# Designing a nanobody against a DUF7662 domain-containing protein

Target sequence: MTNYDALRDYLKAHKQAEFVLSFDQIEEIIDAALPRAAHRASWWETLRSPQEKMPQREACIEAGFIATRQPDGKSVKFKKAPRDRRRPRDDEDLEI

Starting nanobody, numbered sequentially along the chain: EVQLVESGGGLVQPGGSLRLSCAASGSIFGVLRQAWYRQAPGKGRELVAGIIVGAGEIYADSVKGRFTISRDNAKNTLYLQMNSLRPEDTAVYYCAFRVRDDETGERTLYWGQGTLVTVSS

The two are predicted to dock like this:
Amino acid sequence: MTNYDALRDYLKAHKQAEFVLSFDQIEEIIDAALPRAAHRASWWETLRSPQEKMPQREACIEAGFIATRQPDGKSVKFKKAPRDRRRPRDDEDLEI
Amino acid sequence: EVQLVESGGGLVQPGGSLRLSCAASGSIFGVLRQAWYRQAPGKGRELVAGIIVGAGEIYADSVKGRFTISRDNAKNTLYLQMNSLRPEDTAVYYCAFRVRDDETGERTLYWGQGTLVTVSS
Repeated sequence: MTNYDALRDYLKAHKQAEFVLSFDQIEEIIDAALPRAAHRASWWETLRSPQEKMPQREACIEAGFIATRQPDGKSVKFKKAPRDRRRPRDDEDLEI
Repeated sequence: EVQLVESGGGLVQPGGSLRLSCAASGSIFGVLRQAWYRQAPGKGRELVAGIIVGAGEIYADSVKGRFTISRDNAKNTLYLQMNSLRPEDTAVYYCAFRVRDDETGERTLYWGQGTLVTVSS
């Protein structure tokens, strides 16, 4: 089992709300090589189908971050997701 | 090539403090990671703390708030300040550097020989 708990713990402790890590940095955090699939943006996307459980996505979700593979193909942006605490939903807040 | 030599281990009472040092010699250009691991008798080697270049520090949950990793680049030395020591911290502590060769891109993991820390009354 790849140690994505280390990524989760790193993200939980991270003070910045938005930052970029290279694949090299992520590999050093988890002390393991990323799989070839990590080069695909879809492998990182934390906003995809909630039924598709993947350890790297679960680490980001549990830590409260959204992960986006960057255009250079070798790094990932992590952005703190809105808090799970509900913002008051305005009755006028209509989609579209 | 890199050689690592740990020092600072010893016998200490619970609640005490120790500072471990890891002196690096050789070419440390291209360091990606500087970390401390420990291995208790009969157990596997586990990460204690690390510095990831460009990404800050990482700590095992069991040592957060008690241990502090730091480095002195002028001396090529990595430190682990261990406070509030407990018997379960008893282990051989190893430093490890992962270094990238700037010509080949290959990553090499270098280990020290270890320093024993015993926390006992």

All structures here are computational predictions, and each outcome is a calculated assessment of the interface rather than a measurement.

## Trial 1

How do R33Y in CDR1, I52S in CDR2 and R100K in CDR3 affect the starting design?

Prediction: They are strongly disfavored by the calculation, so the start remains the working design. No reliable binding pose emerges. Tyrosine cannot reproduce R33's salt bridge to target D31, and serine offers less surface than I52 packed against target Q25 and E28. Lysine keeps the charge that paired R100 with target D24.

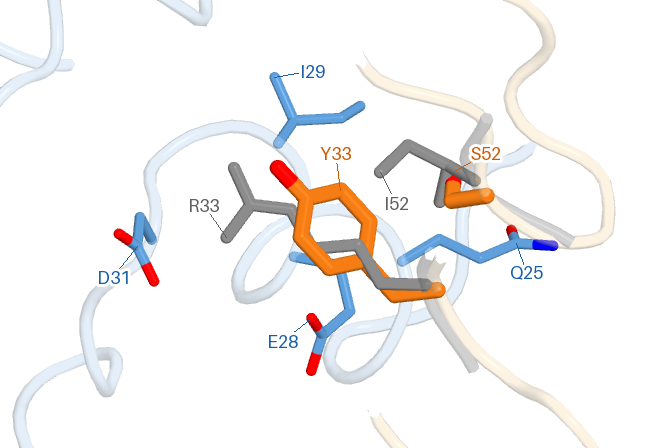
R33Y and I52S overlaid on the starting pose near target Q25, E28 and D31, with old side chains gray, new ones orange and target residues blue. Dashes in these pictures mark polar contacts in a single prediction; a bond that most other predictions lack is treated as absent in the text.

## Trial 2

What happens with R107K alone, in CDR3?

Prediction: It comes out ahead and gives the new working design. Arginine packed against target D24 and formed salt bridges with D24, E27 and E28. Lysine keeps only the E27 and E28 bridges, and binder R33 stops packing on target D31. Lysine still suits this acidic patch, but the contacts do not explain the gain.

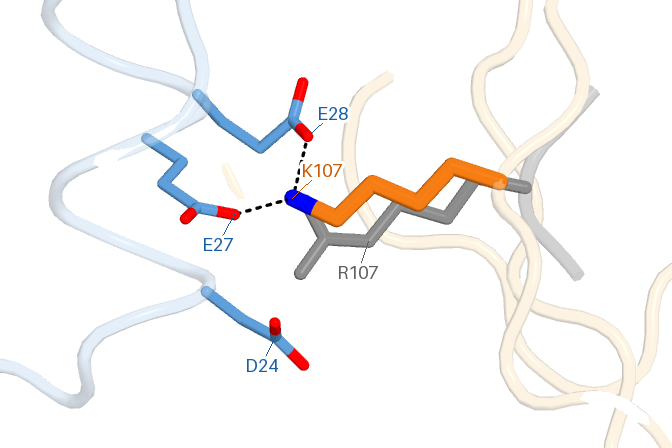
R107K beside target D24, E27 and E28.

## Trial 3

How does CDR2's I52F and V53L pair fare alongside R100K?

Prediction: The set is far inferior by the score and is dropped. Its placement on the target becomes uncertain. I52 lay against target Q25, E28 and I29, while V53's backbone hydrogen-bonded to Q25. Larger side chains may crowd this spot, though R100K could also contribute.

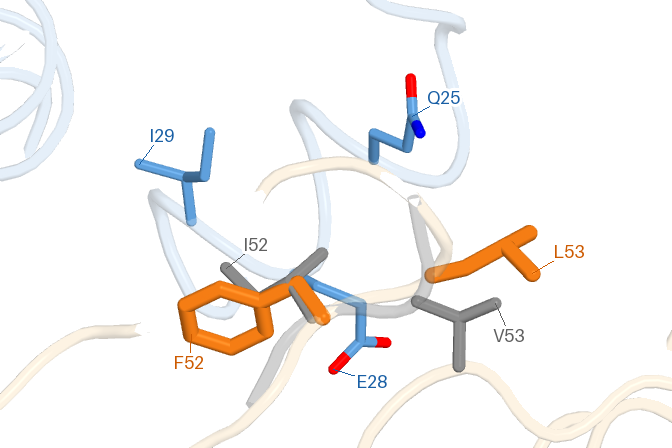
I52F and V53L near target Q25, E28 and I29.

## Trial 4

What follows from L32E in CDR1, G54I in CDR2 and R98S in CDR3?

Prediction: They are predicted to be very damaging and are discarded. No dependable complex is found. Glutamate puts negative charge where L32 touched target D24 and E28, while serine removes R98's salt bridges to target E28 and D31. Isoleucine may also constrain the backbone through which G54 bonded to target Q25.

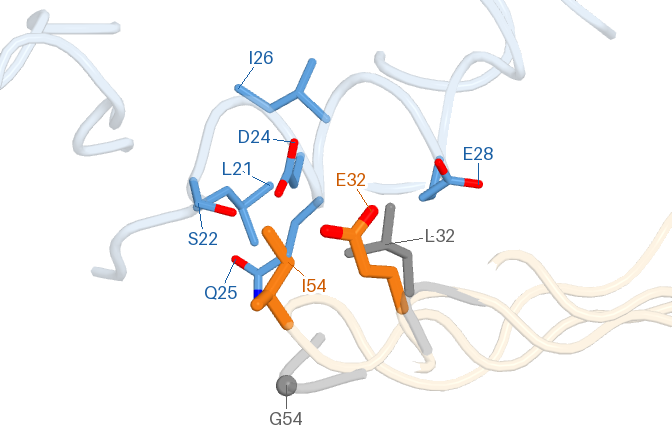
G54I and L32E overlaid on the working pose near target D24, Q25 and E28.

## Trial 5

What about L32V together with I52R?

Prediction: The pair falls far behind and is not kept. The binding mode is unresolved. Valine shortens the side chain resting on target D24 and E28. Arginine's charge might seem suited to an acidic target, but it replaces a compact hydrophobic contact with target Q25, E28 and I29.

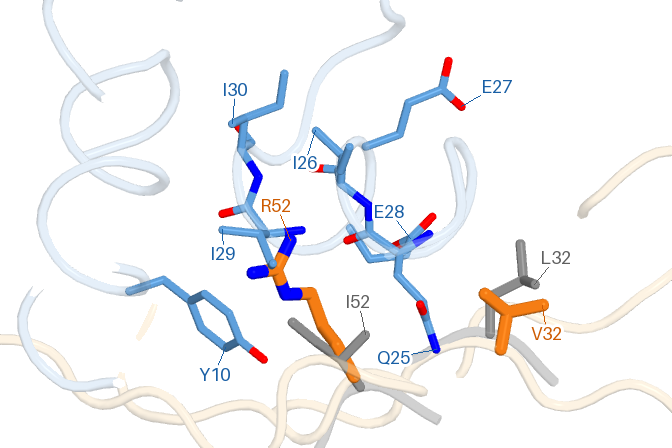
I52R and L32V overlaid on the working pose near target Q25, E28 and I29.

## Trial 6

What do V53P in CDR2 and R98H in CDR3 do?

Prediction: The calculation favors them, and both join the working design. Proline retains the backbone hydrogen bond to target Q25, although binder G54 loses its own. Histidine trades salt bridges with target E28 and D31 for a hydrogen bond and packing with E28. Framework Y37 gains a hydrogen bond to target D31, and binder I58 reaches target I29. These additions, or a stiffer CDR2, may explain the gain, but neither mutation is isolated.

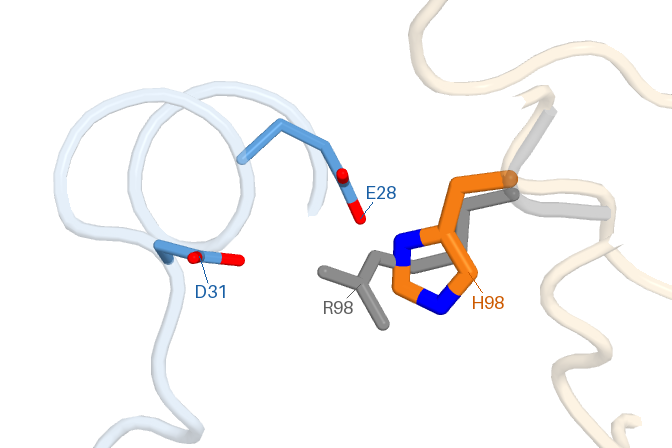
R98H beside target E28 and D31.

## Trial 7

How does I52H fare by itself?

Prediction: It is heavily disfavored, and isoleucine stays. The nanobody can no longer be placed reliably. As the only mutation, it suggests that a flat, polar ring cannot replace isoleucine's branched hydrocarbon against target Q25, E28 and I29.

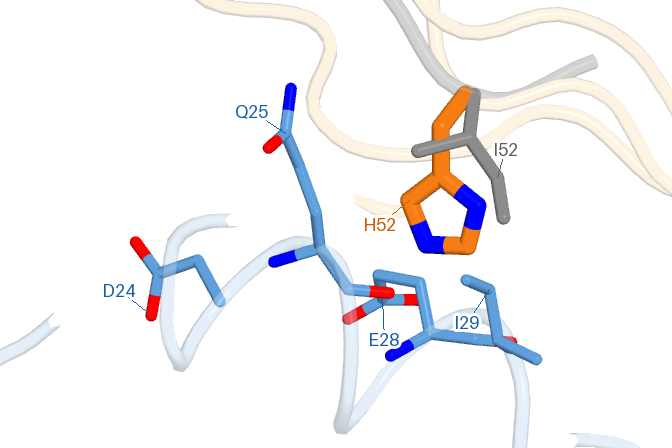
I52H overlaid on the working pose near target Q25, E28 and I29.

## Trial 8

What is the effect of L32I, R33H and R100K?

Prediction: The combination comes out far behind and is set aside. Its pose is uncertain. R33 formed salt bridges with target E28 and D31 and hydrogen-bonded to E28's backbone. Shorter, mostly neutral histidine probably cannot do all this, although the two conservative mutations may share the blame.

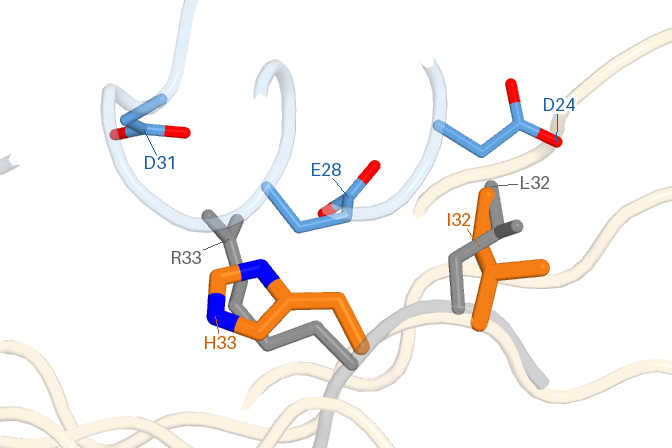
R33H and L32I overlaid on the working pose near target D24, E28 and D31.

## Trial 9

How does the design respond to R33F and I52V?

Prediction: They are predicted to be severely damaging, and neither is retained. No convincing arrangement emerges. Phenylalanine offers neither charge nor side-chain hydrogen bonds to target E28 and D31, while valine trims the surface that met target Q25, E28 and I29.

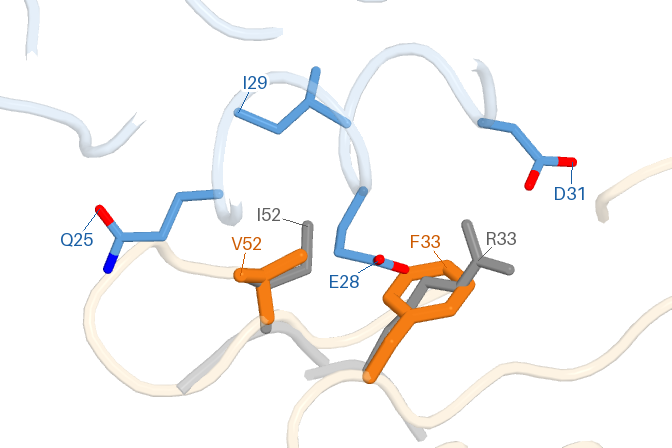
I52V and R33F overlaid on the working pose near target E28, I29 and D31.

## Trial 10

What results from G54N in CDR2 with H98K and K107R in CDR3?

Prediction: This variant is markedly inferior by the score and is dropped. K98 forms salt bridges with target E28 and D31, and R107 bridges target D24, E27 and E28, where lysine now reached only E27. N54, like glycine, only grazes target Q25. Binder Y37's lost hydrogen bond to target D31 may matter, and extra salt bridges evidently guarantee no gain.

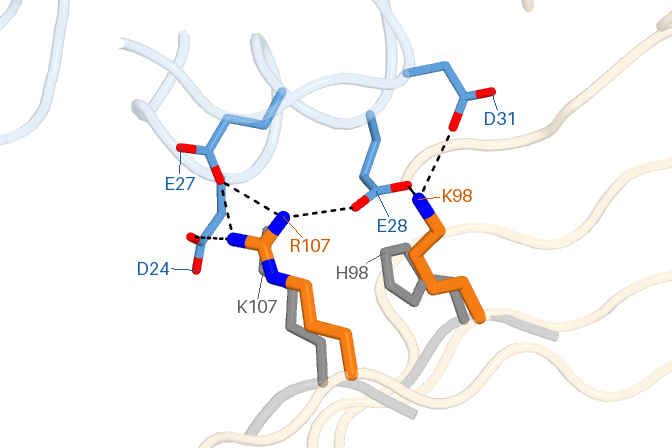
K107R and H98K beside target D24, E27, E28 and D31.

## Trial 11

How do A55V in CDR2 and R100K compare with the working design?

Prediction: They come out behind and are not adopted. K100 keeps the salt bridge to target D24. Valine packs against target Y10, Q25 and I29 but loses alanine's backbone hydrogen bond to Y10. Binder I52 also loses contact with target Q25, and binder I58 with Y10 and I29, suggesting that the added bulk displaces its neighbors.

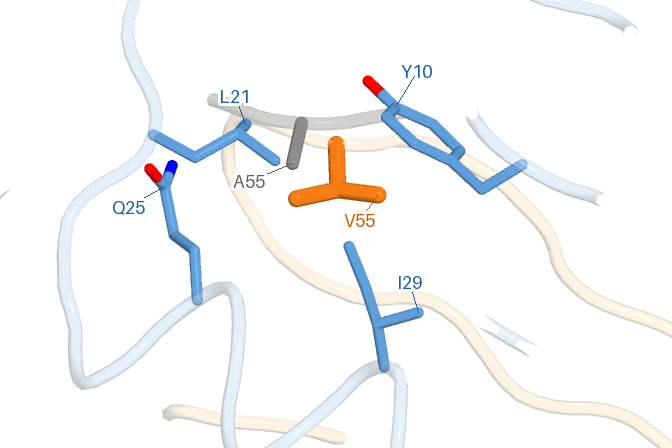
A55V among target Y10, L21, Q25 and I29.

## Trial 12

What happens when R33K, A55G and K107R are combined?

Prediction: The calculation strongly disfavors them, leaving the working design unchanged. No trustworthy pose is obtained. Both positive charges are preserved, but glycine removes the methyl group near target Q25 and may loosen the backbone that bonded to target Y10. The cause cannot be singled out.

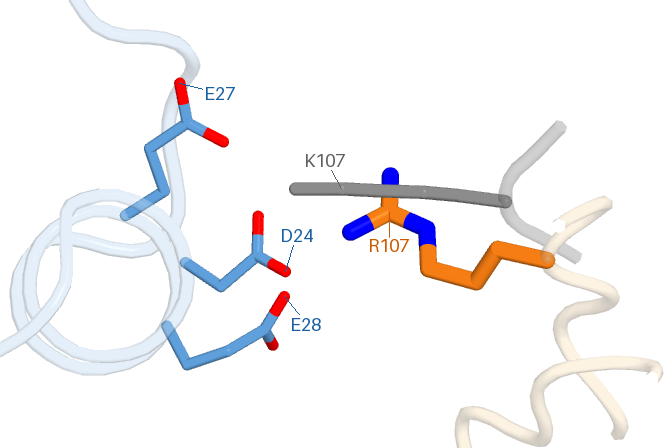
K107R overlaid on the working pose near target D24, E27 and E28.

## Trial 13

What do A55V, E57K and I58G, all in CDR2, bring?

Prediction: They are predicted to be damaging and are discarded. Valine again trades the hydrogen bond to target Y10 for packing. K57 loses glutamate's marginal contact with Y10, and G58 gives up packing on target Y10 and I29. The pose shifts, and binder R33 and Y37 lose hydrogen bonds, suggesting that CDR2 helps position the whole interface.

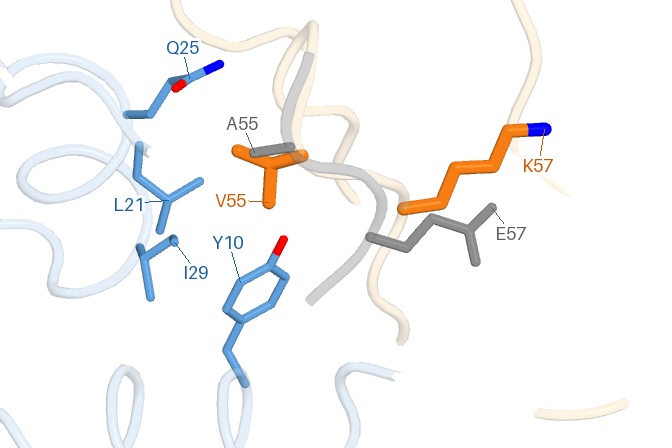
A55V and E57K near target Y10, Q25 and I29.

## Trial 14

How does K107N perform alone?

Prediction: It falls far behind, so lysine stays. The pose becomes unreliable. Short, neutral asparagine cannot replace the salt bridge to target E27, which points to a need for positive charge and reach here.

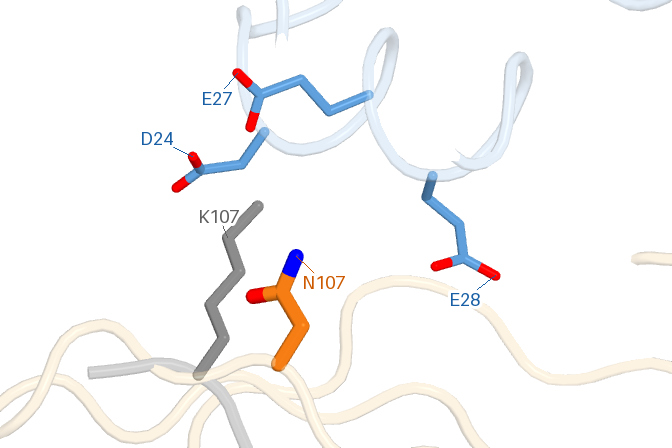
K107N near target D24, E27 and E28.

## Trial 15

What follows from R33K in CDR1 with H98R and D102S in CDR3?

Prediction: The set is superior by the score and becomes the working design. K33 preserves arginine's contacts with target E28 and D31, and R98 regains salt bridges to both. Position 102 makes no lasting contact before or after, though removing its negative charge may ease repulsion from the acidic target. No mutation earns the credit alone.

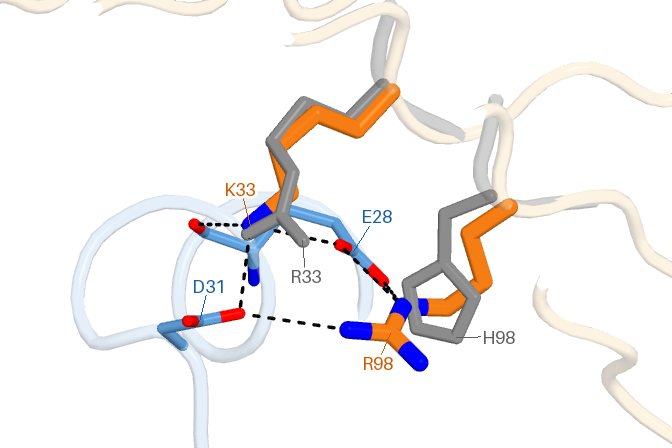
R33K and H98R beside target E28 and D31.

## Trial 16

How do P53Q and K107N fare together?

Prediction: They are strongly disfavored and are not kept. Q53 maintains the backbone hydrogen bond to target Q25. N107 loses lysine's salt bridges, by now to target D24 and E27, and binder L32 loses contact with D24. Given trial 14, K107N is the likelier cause.

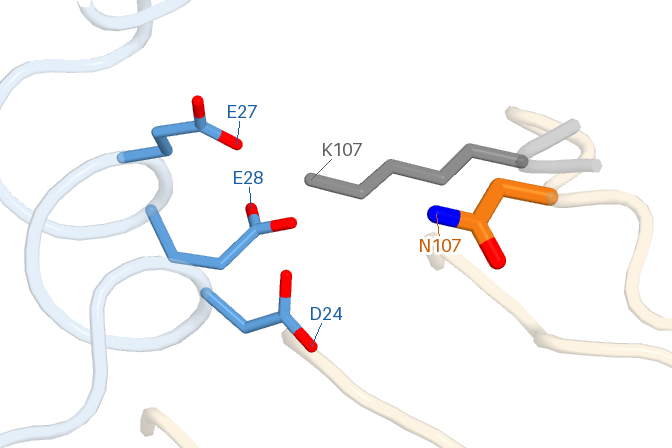
K107N near target D24, E27 and E28.

## Trial 17

What is the effect of I58L with K107R?

Prediction: The pair is inferior by the score and is dropped. Leucine still touches target Y10 and I29, and arginine still bridges target D24 and E27. Only binder Y37's packing on target D31 disappears, so the contacts explain little.

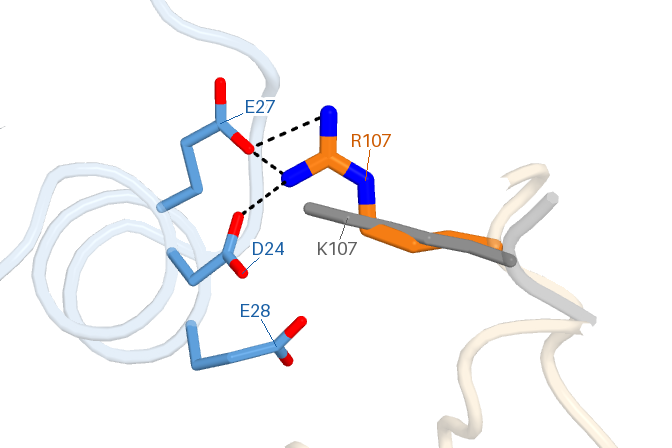
K107R beside target D24, E27 and E28.

## Trial 18

What about A55V, I58Y and K107R?

Prediction: They come out far behind and are discarded. R107 adds a salt bridge to target E28, but V55 loses the hydrogen bond to target Y10, and Y58 makes no stable contact. Binder K33 loses its bond to E28's backbone, and binder Y37 leaves target D31. The enlarged CDR2 side chains may unseat the nanobody.

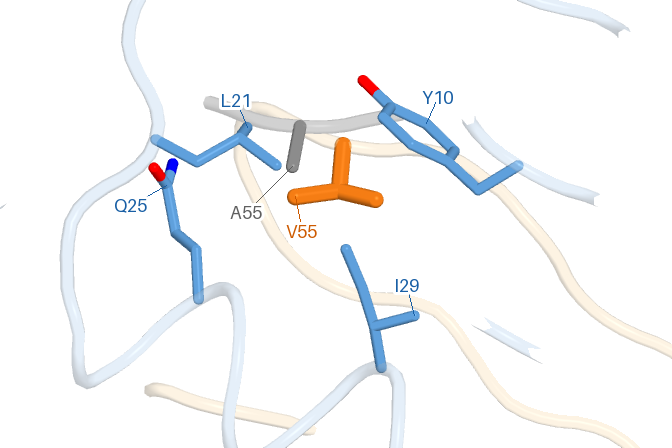
A55V among target Y10, L21, Q25 and I29.

## What the predictions favor

The best design comes from trial 15. It carries R33K, V53P, D102S and R107K, has a confidently modelled interface, and is far superior to the start by the score.

Final sequence: EVQLVESGGGLVQPGGSLRLSCAASGSIFGVLKQAWYRQAPGKGRELVAGIIPGAGEIYADSVKGRFTISRDNAKNTLYLQMNSLRPEDTAVYYCAFRVRDSETGEKTLYWGQGTLVTVSS

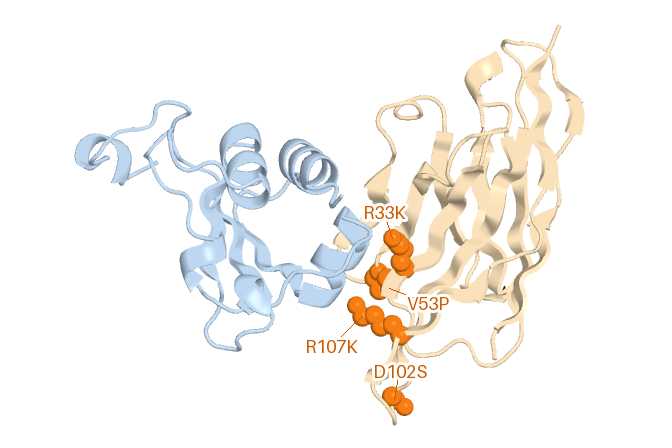
The final complex, with the target pale blue, the binder pale orange and side chains that differ from the start as orange spheres.

The predictions favor long, positive side chains facing the target's acidic residues. Binder K33 and R98 pair with target E28 and D31, binder R100 with D24, and binder K107 with D24 and E27. Lysine beats arginine at 107 in the only isolated comparison, and histidine is workable at 98. Binder L32 rests on target D24 and E28, while framework Y37 hydrogen-bonds to D31.

In CDR2, they favor a close, compact fit. Binder I52 packs against target Q25, E28 and I29, and binder I58 against Y10 and I29. Binder P53 and A55 make backbone hydrogen bonds to target Q25 and Y10, respectively.

The clearest mutations to avoid are I52H and K107N, each predicted to be very damaging alone. Evidence from combinations also argues against other replacements at 32, 52 or 58, losing the charge at 33, and changing A55.